# A helical minibinder against a MarR-type protein

The starting design is a 65-residue, three-helix minibinder that lays its second helix across the target, with the first helix alongside and the third making a small contact. The target is an HTH marR-type domain-containing protein from an unclassified Novosphingobium, possibly just one domain of it.

Target sequence: MLEYAPYLFRSIANRLGQADSSYLAQNFGVGLNEWSCIALLALEPNIPATRICDVSGFDKGVISRSINSLETKGLVRGALAPNRSRLRLINLTPDGWRLYHETRAYAREREERLLAGLSKAERVNLTRMLNVVHANMRKSEGS

Starting design: MRTEINKKMFASMTDRELRNYGKNVKIWIKTTKSKKKKASYESDLQDLVDFLKATGNDEVLDYVQ

The predicted pose of the binder on its target:
């Protein structure tokens, strides 16, 4: 199993997901899906929930609950688009940006620990190879 | 204290994130009814402008002004 790449990917992803969910909940009061919304909104602001669904791959219910929870926590806010009275556009608040900043520090530290023992050149090659594998997955999934 | 938190945060951001932050804060300035909150957001935008000037990031500075 240690020589079978799909098993390694699954094992690593499961362990990272468990650690991330626990850390985010304990230190920031947000779930992993909530954090995913925050991270996306930092990179692509002022978008509707349907765009968040498209990018994240999560269904509408999951995203809707995550956005509602984040709004209650004061980390995001929706406003109606000026030209589209039923289209709600979602953005981070200043508190949401501060949370994103602090969780980026965690994500960087986690990556450093995960990749400890790999040289800079090996890390570059690893990322390149993972992007190739990721692209193969996206081709097989369709839309 | 808020200004120092902002400076630390901005120092870790990419140009894309700095532009997006500026866009968000401008939206909140335009849409917030509370005078107190509006003044706070205006201070946040000024902190960003000051940071961009201090770091010589003219391209993002032009974008957010």
């Amino acid at each position: 199993m240690l020589e079978y790449a799909p098993y390694l990917f699954r094992s690593i992803a499961n362990r990272l997901g468990q650690a991330d969910s626990s850390y985010l909940a304990q230190n920031f009061g947000v779930g992993l899906n909530e954090w995913s919304c925050i991270a996306l909104l930092a990179l692509e602001p002022n978008i509707p929930a349907t765009r968040i669904c498209d990018v994240s791959g999560f269904d509408k219910g999951v995203i809707s609950r995550s956005i509602n929870s984040l709004e209650t926590k004061g980390l995001v806010r929706g406003a109606l688009a000026p030209n589209r009275s039923r289209l709600r556009l979602i953005n981070l608040t200043p508190d949401g940006w501060r949370l994103y900043h602090e969780t980026r520090a965690y994500a960087r530290e986690r990556e450093e620990r995960l990749l400890a023992g790999l040289s800079k050149a090996e890390r570059v090659n690893l990322t390149r190879m993972l992007n190739v594998v990721h692209a193969n997955m996206r081709k097989s999934e369709g839309s | 204290m808020r200004t120092e938190i902002n400076k630390k945060m901005f120092a870790s951001m990419t140009d894309r994130e700095l532009r997006n932050y500026g866009k968000n804060v401008k939206i909140w300035i335009k849409t917030t009814k509370s005078k107190k909150k509006k003044a706070s957001y205006e201070s946040d935008l000024q902190d960003l402008v000051d940071f961009l000037k201090a770091t010589g990031n003219d391209e993002v500075l032009d974008y957010v002004q």

The interface centres on target Trp97, which is surrounded by binder Met9, Met13, Glu17, Asn20 and Tyr21. The binder's first helix runs past target Arg98, His101 and Arg104. Its second hydrogen-bonds to the backbone of target Ala42 and Leu43, then continues toward Asn91 and Pro94. All structures and binding changes here come from computational prediction, and none has been measured at the bench.

## The second helix and the region around Trp97

The first step, p.Asn24Ser, is predicted to improve binding. Binder Asn24 rests against target Asn91, whereas the shorter serine hydrogen-bonds to target Trp97. A small hydroxyl side chain plausibly fits better beside the indole, though size may matter as much as the bond. This design becomes the current lead.

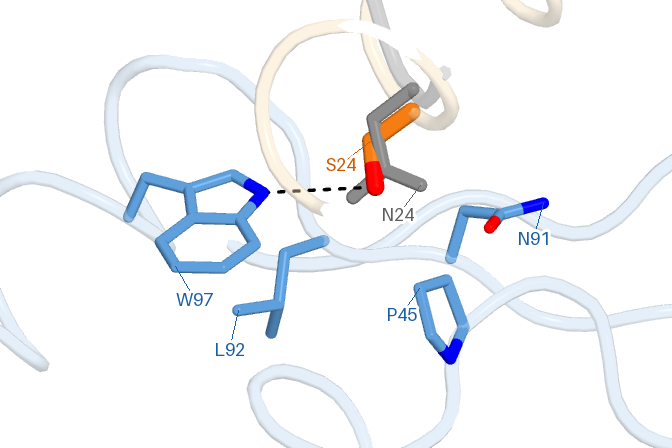
The p.Asn24Ser site, with the old side chain in gray, the new one in orange and target Pro45, Asn91, Leu92 and Trp97 in blue. Only one of the repeated predictions is pictured each time, with dashes for its possible hydrogen bonds; the text goes by what most predictions agree on, which may be fewer bonds.

With p.Glu17Arg, the predicted effect is strongly negative. Binder Glu17 hydrogen-bonds to target Tyr100 and forms a salt bridge with Arg104. Arginine keeps the hydrogen bond but brings a positive charge up to Arg104, and that repulsion is the likely cause. A new salt bridge from binder Asp44 to target Arg98 does not compensate, so glutamate stays.

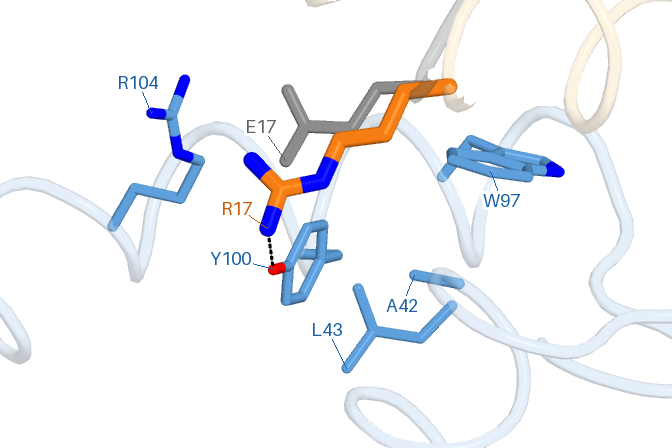
Binder p.Glu17Arg beside target Trp97, Tyr100 and Arg104.

Next, p.Asn20Tyr gives a large predicted loss and is dropped. Both side chains lie against target Pro45 and Trp97, but only the asparagine hydrogen-bonds to the backbone of Ala42 and Leu43. The hydrogen bonds from binder Glu17 and Ser24 also disappear, suggesting that the bulky ring unsettles its neighbours in a site suited to a compact amide.

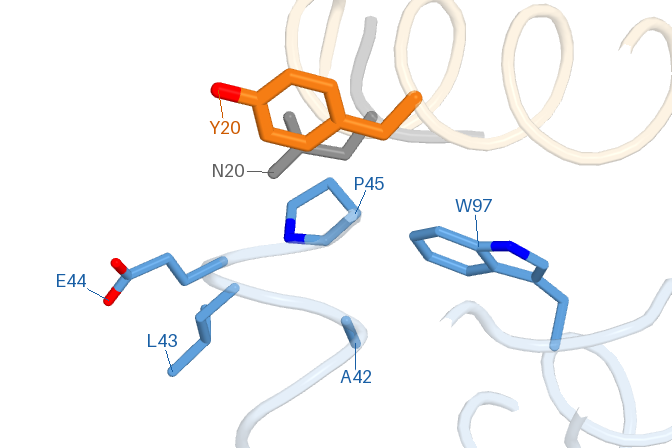
Binder p.Asn20Tyr among target Ala42, Leu43, Pro45 and Trp97.

## The flanking helices and the target's basic surface

In the third helix, p.Thr55Lys is predicted to be neutral. Neither residue makes a lasting contact with the target. Binder Trp28 trades target Arg77 for Pro94 and Trp97 without evident benefit, and the current lead is unchanged.

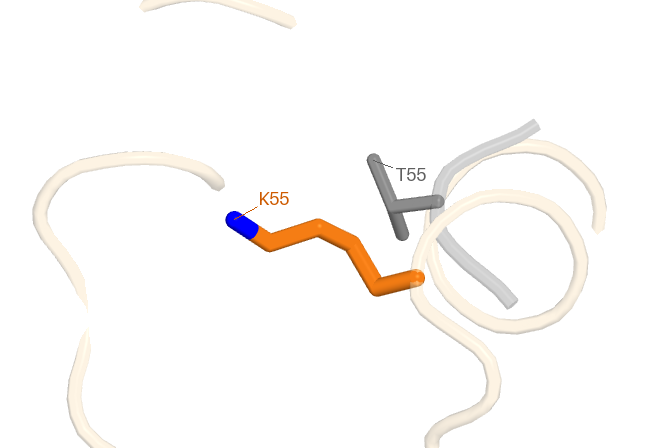
Binder p.Thr55Lys, with no target residue near enough to draw.

The combination p.Met9Tyr + p.Ser12Thr + p.Asn20Asp underperforms badly in silico and is set aside. Binder Tyr9 gains a hydrogen bond to target Glu102 but gives up methionine's contact with Trp97. Binder Thr12 exchanges a hydrogen bond to target His101 for one to Arg104. Binder Asp20 loses the bonds to the target backbone, as expected if they require a donor, which a carboxylate lacks. That echoes the tyrosine at position 20, but the blame cannot be divided among these mutations.

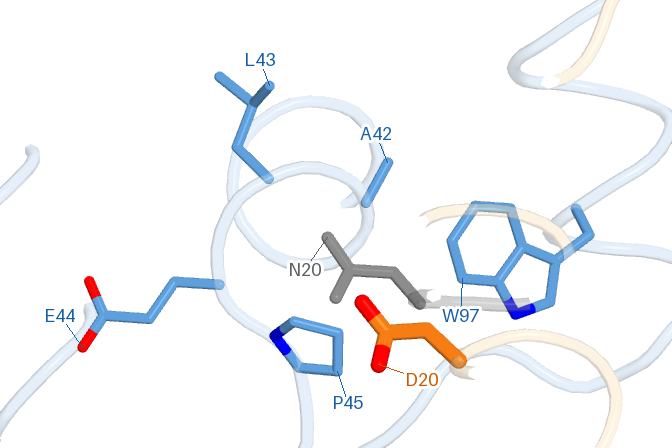
The p.Asn20Asp site with target Ala42, Leu43, Glu44, Pro45 and Trp97.

For p.Ser12Asp + p.Lys37Glu + p.Tyr41Phe, the result is a predicted gain, and all three enter the current lead. Binder Asp12 loses serine's hydrogen bond to target His101, keeps the backbone-mediated bond with Arg104 and adds a salt bridge to Arg108. Binder Glu37 pairs with target Arg77, where lysine had no stable partner, and binder Phe41 sits on target Pro94 as tyrosine did. Acidic groups facing a basic surface offer a reasonable explanation, though no single mutation can take the credit.

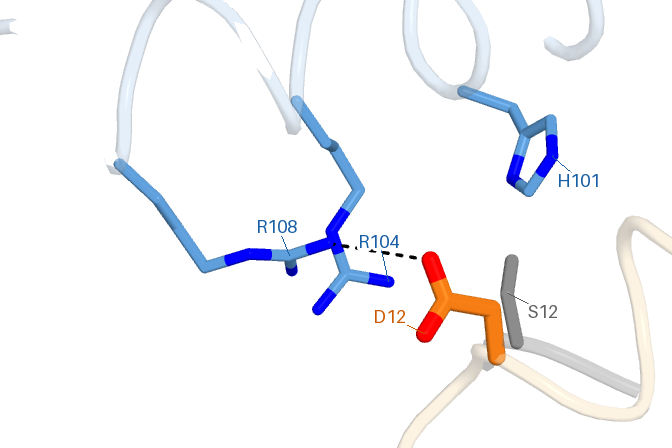
The p.Ser12Asp site with target His101, Arg104 and Arg108.

The step p.Ile5Arg leaves predicted binding about the same and is not kept. Isoleucine's nonpolar contact with target Arg98 gives way to a close approach of like charges. Position 5 tolerates this where position 17 did not, perhaps because a side chain near the end of the chain has more freedom to move.

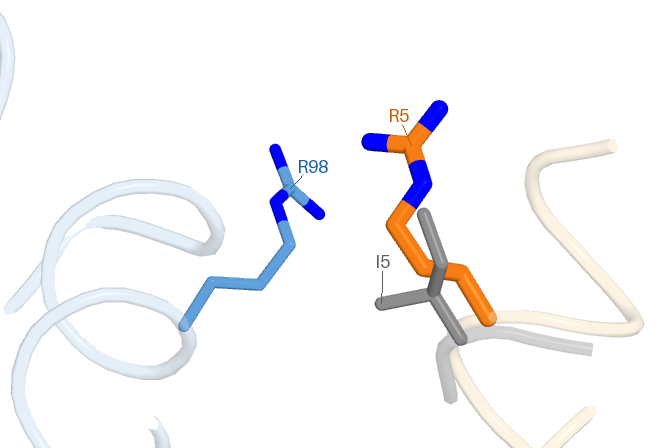
Binder p.Ile5Arg next to target Arg98.

Together, p.Met9Ala + p.Phe41Leu + p.Asp44Gln are predicted to be strongly deleterious, so the current lead stands. Binder Met9 spans target Trp97, Arg98 and His101, while alanine reaches only His101. Binder Leu41 preserves the contact with target Pro94, and binder Gln44 meets that proline more fully than aspartate did. The space vacated by methionine is the obvious suspect, although this step does not isolate it.

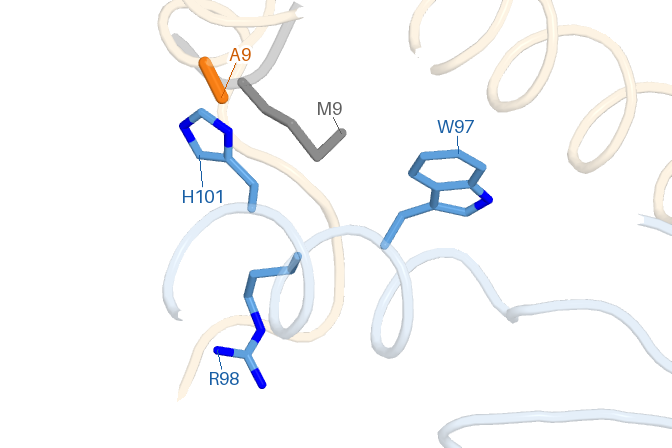
The p.Met9Ala site with target Trp97, Arg98 and His101.

The conservative p.Lys8Arg has no appreciable predicted effect and is not adopted. Lysine and arginine alike only graze target His101, leaving little to gain or lose.

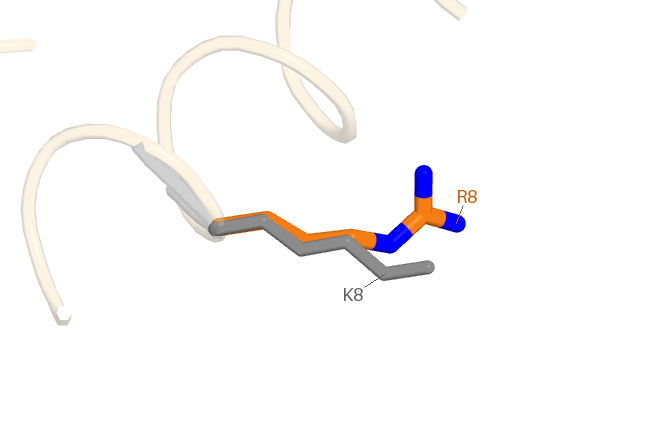
Binder p.Lys8Arg, with no target residue within drawing distance.

## Along the second helix toward the target's strands

In silico, p.Tyr21Phe + p.Lys23Phe + p.Thr55Ser performs on a par with the current lead, which is retained. Binder Phe21 still contacts target Trp97, so the tyrosine hydroxyl looks dispensable. Binder Phe23 settles against target Pro45 and Asn46, which lysine only brushed, and position 55 stays out of the interface. The bond from binder Ser24 to target Trp97 is lost, so it is either inessential or offset by the new contacts.

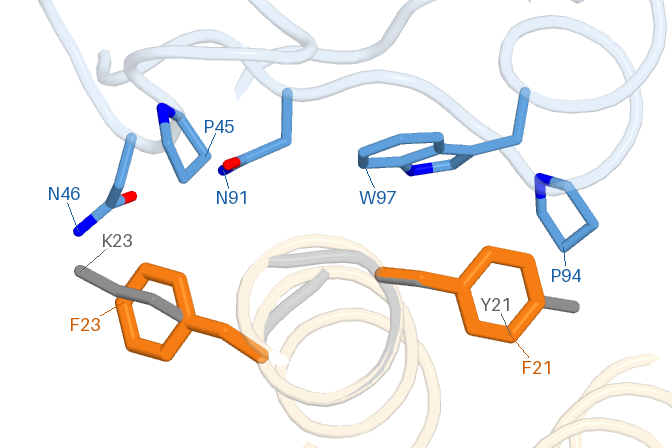
Binder p.Tyr21Phe + p.Lys23Phe with target Pro45, Asn46, Pro94 and Trp97.

The mutation p.Trp28Leu is predicted to be beneficial and is carried forward. The tryptophan touches target Arg77 and Asn91 and hydrogen-bonds to the backbone of Leu92. Leucine gives up that bond and lies against Arg77 and Thr93. Elsewhere, binder Asn6, Asp12 and Thr32 gain hydrogen bonds to target Arg98, His101 and Arg77 respectively, while binder Glu17 sits less closely on target Tyr100. The smaller side chain may let the whole binder seat itself better.

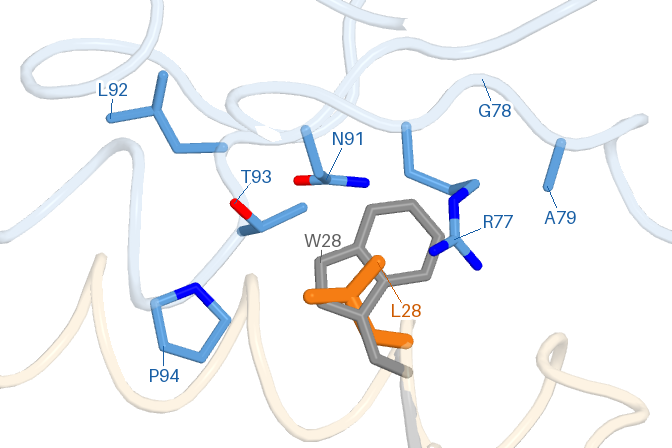
Binder p.Trp28Leu with target Arg77, Asn91, Leu92 and Thr93.

## Facing the target helix from Pro94 to Arg108

The predicted effect of p.Asp12Thr is neutral, and aspartate remains. Threonine keeps the hydrogen bond to target His101 and the backbone-mediated bond with Arg104, but cannot form the salt bridge that aspartate now makes to Arg104. That ion pair apparently adds little.

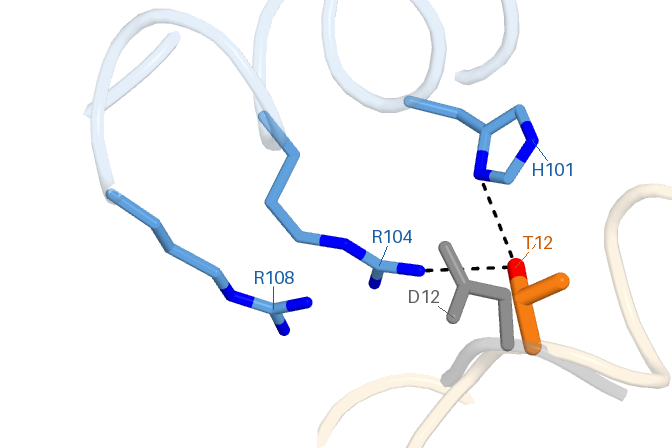
Binder p.Asp12Thr beside target His101, Arg104 and Arg108.

One turn earlier in the helix, p.Met9Asp is predicted to impair binding and is rejected. Aspartate hydrogen-bonds to target His101 but abandons Trp97 and Arg98. Binder Asp12 also loses its bond to His101, and binder Leu28 its contact with target Thr93. Despite the basic surroundings, position 9 seems to call for nonpolar reach, in keeping with the combinations that put tyrosine or alanine here.

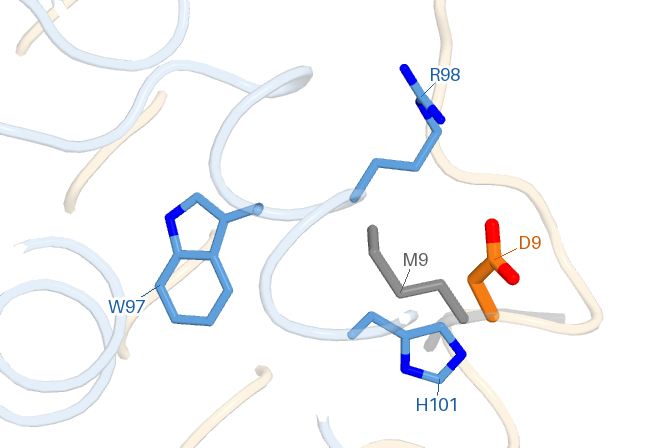
Binder p.Met9Asp facing target Trp97, Arg98 and His101.

Removing a side chain with p.Asp12Gly brings neither a predicted gain nor a loss, and the current lead holds. The contacts with target His101 and the salt bridge vanish, leaving only the backbone-mediated bond with Arg104. The side chain therefore looks optional in this background, which cautions against crediting Asp12 for the earlier combined gain.

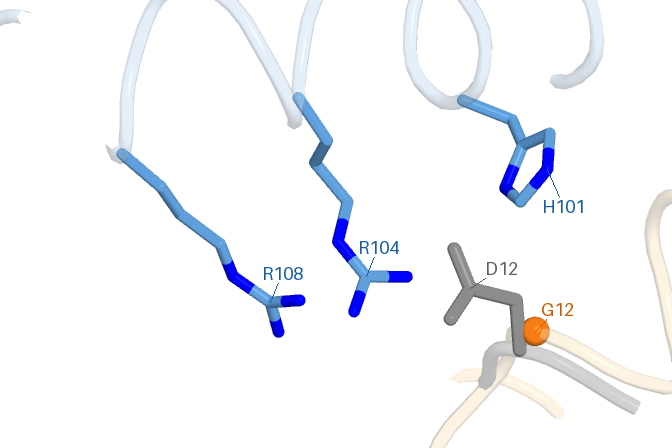
Binder p.Asp12Gly near target His101, Arg104 and Arg108.

Shortening three side chains with p.Glu17Asp + p.Tyr21Val + p.Leu28Val is predicted to be neutral, and none is kept. Binder Asp17 loses glutamate's bonds to target Tyr100 and Arg104, while both valines retain their predecessors' partners. Binder Asp12 loses its backbone-mediated bond, but new contacts may compensate, including binder Val25 with target Pro94 and a salt bridge from binder Asp44 to target Arg98. This suggests that arginine at position 17 did more harm through its charge or bulk than through the missing salt bridge.

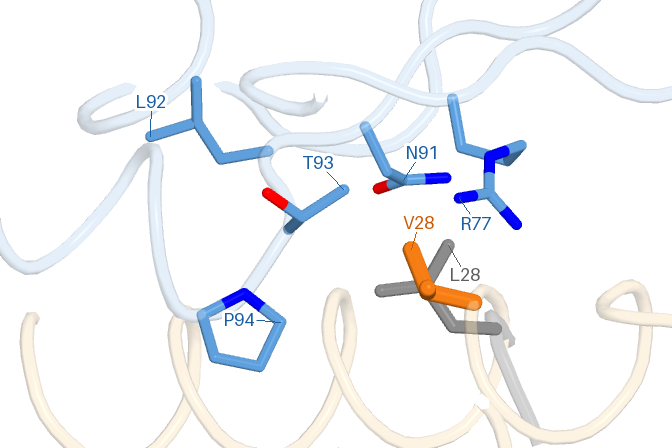
The p.Leu28Val site with target Arg77, Thr93 and Pro94.

With p.Ile5Met, predicted binding is essentially unchanged, so isoleucine stays. Either side chain leans on target Arg98. Binder Met9 loses touch with target Trp97 at no clear cost, so that contact alone probably does not explain the preference for methionine at position 9.

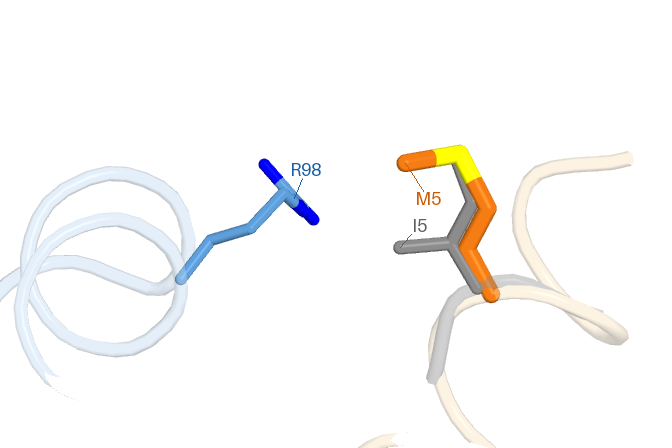
Binder p.Ile5Met alongside target Arg98.

## The interface as a whole

The best design carries p.Ser12Asp + p.Asn24Ser + p.Trp28Leu + p.Lys37Glu + p.Tyr41Phe. It far outperforms the starting design in silico, and its interface is predicted with confidence.

Final design: MRTEINKKMFADMTDRELRNYGKSVKILIKTTKSKKEKASFESDLQDLVDFLKATGNDEVLDYVQ

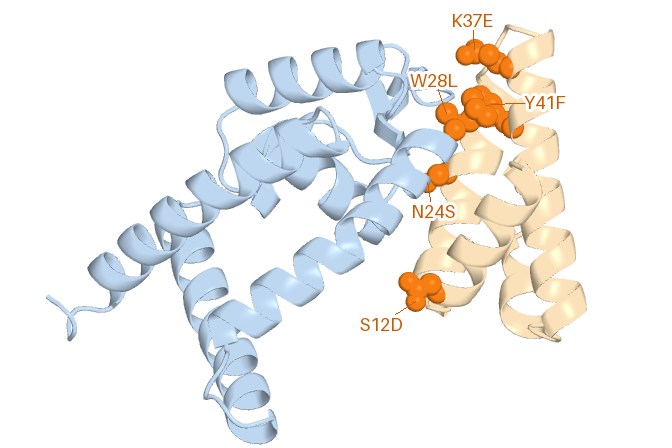
The final complex, with the target in pale blue, the binder in pale orange and side chains that differ from the start as orange spheres.

The predictions favor a binder that encloses target Trp97, with a long, flexible, nonpolar methionine at position 9 and a compact amide at position 20 to bond with the backbone of target Ala42 and Leu43. They prefer a small serine to asparagine at binder position 24, and an aliphatic leucine to tryptophan at 28. Hydrophobic residues at binder positions 21 and 41 cover target Trp97 and Pro94. An acid suits position 17, opposite target Arg104, and possibly position 37, opposite target Arg77, although the latter appears only as part of a combination.

Binder positions 5, 8, 12 and 55 look permissive. The changes to avoid, on these predictions, are a positive charge at 17, a short or charged side chain at 9, and anything at 20 that gives up the hydrogen bonds to the target backbone.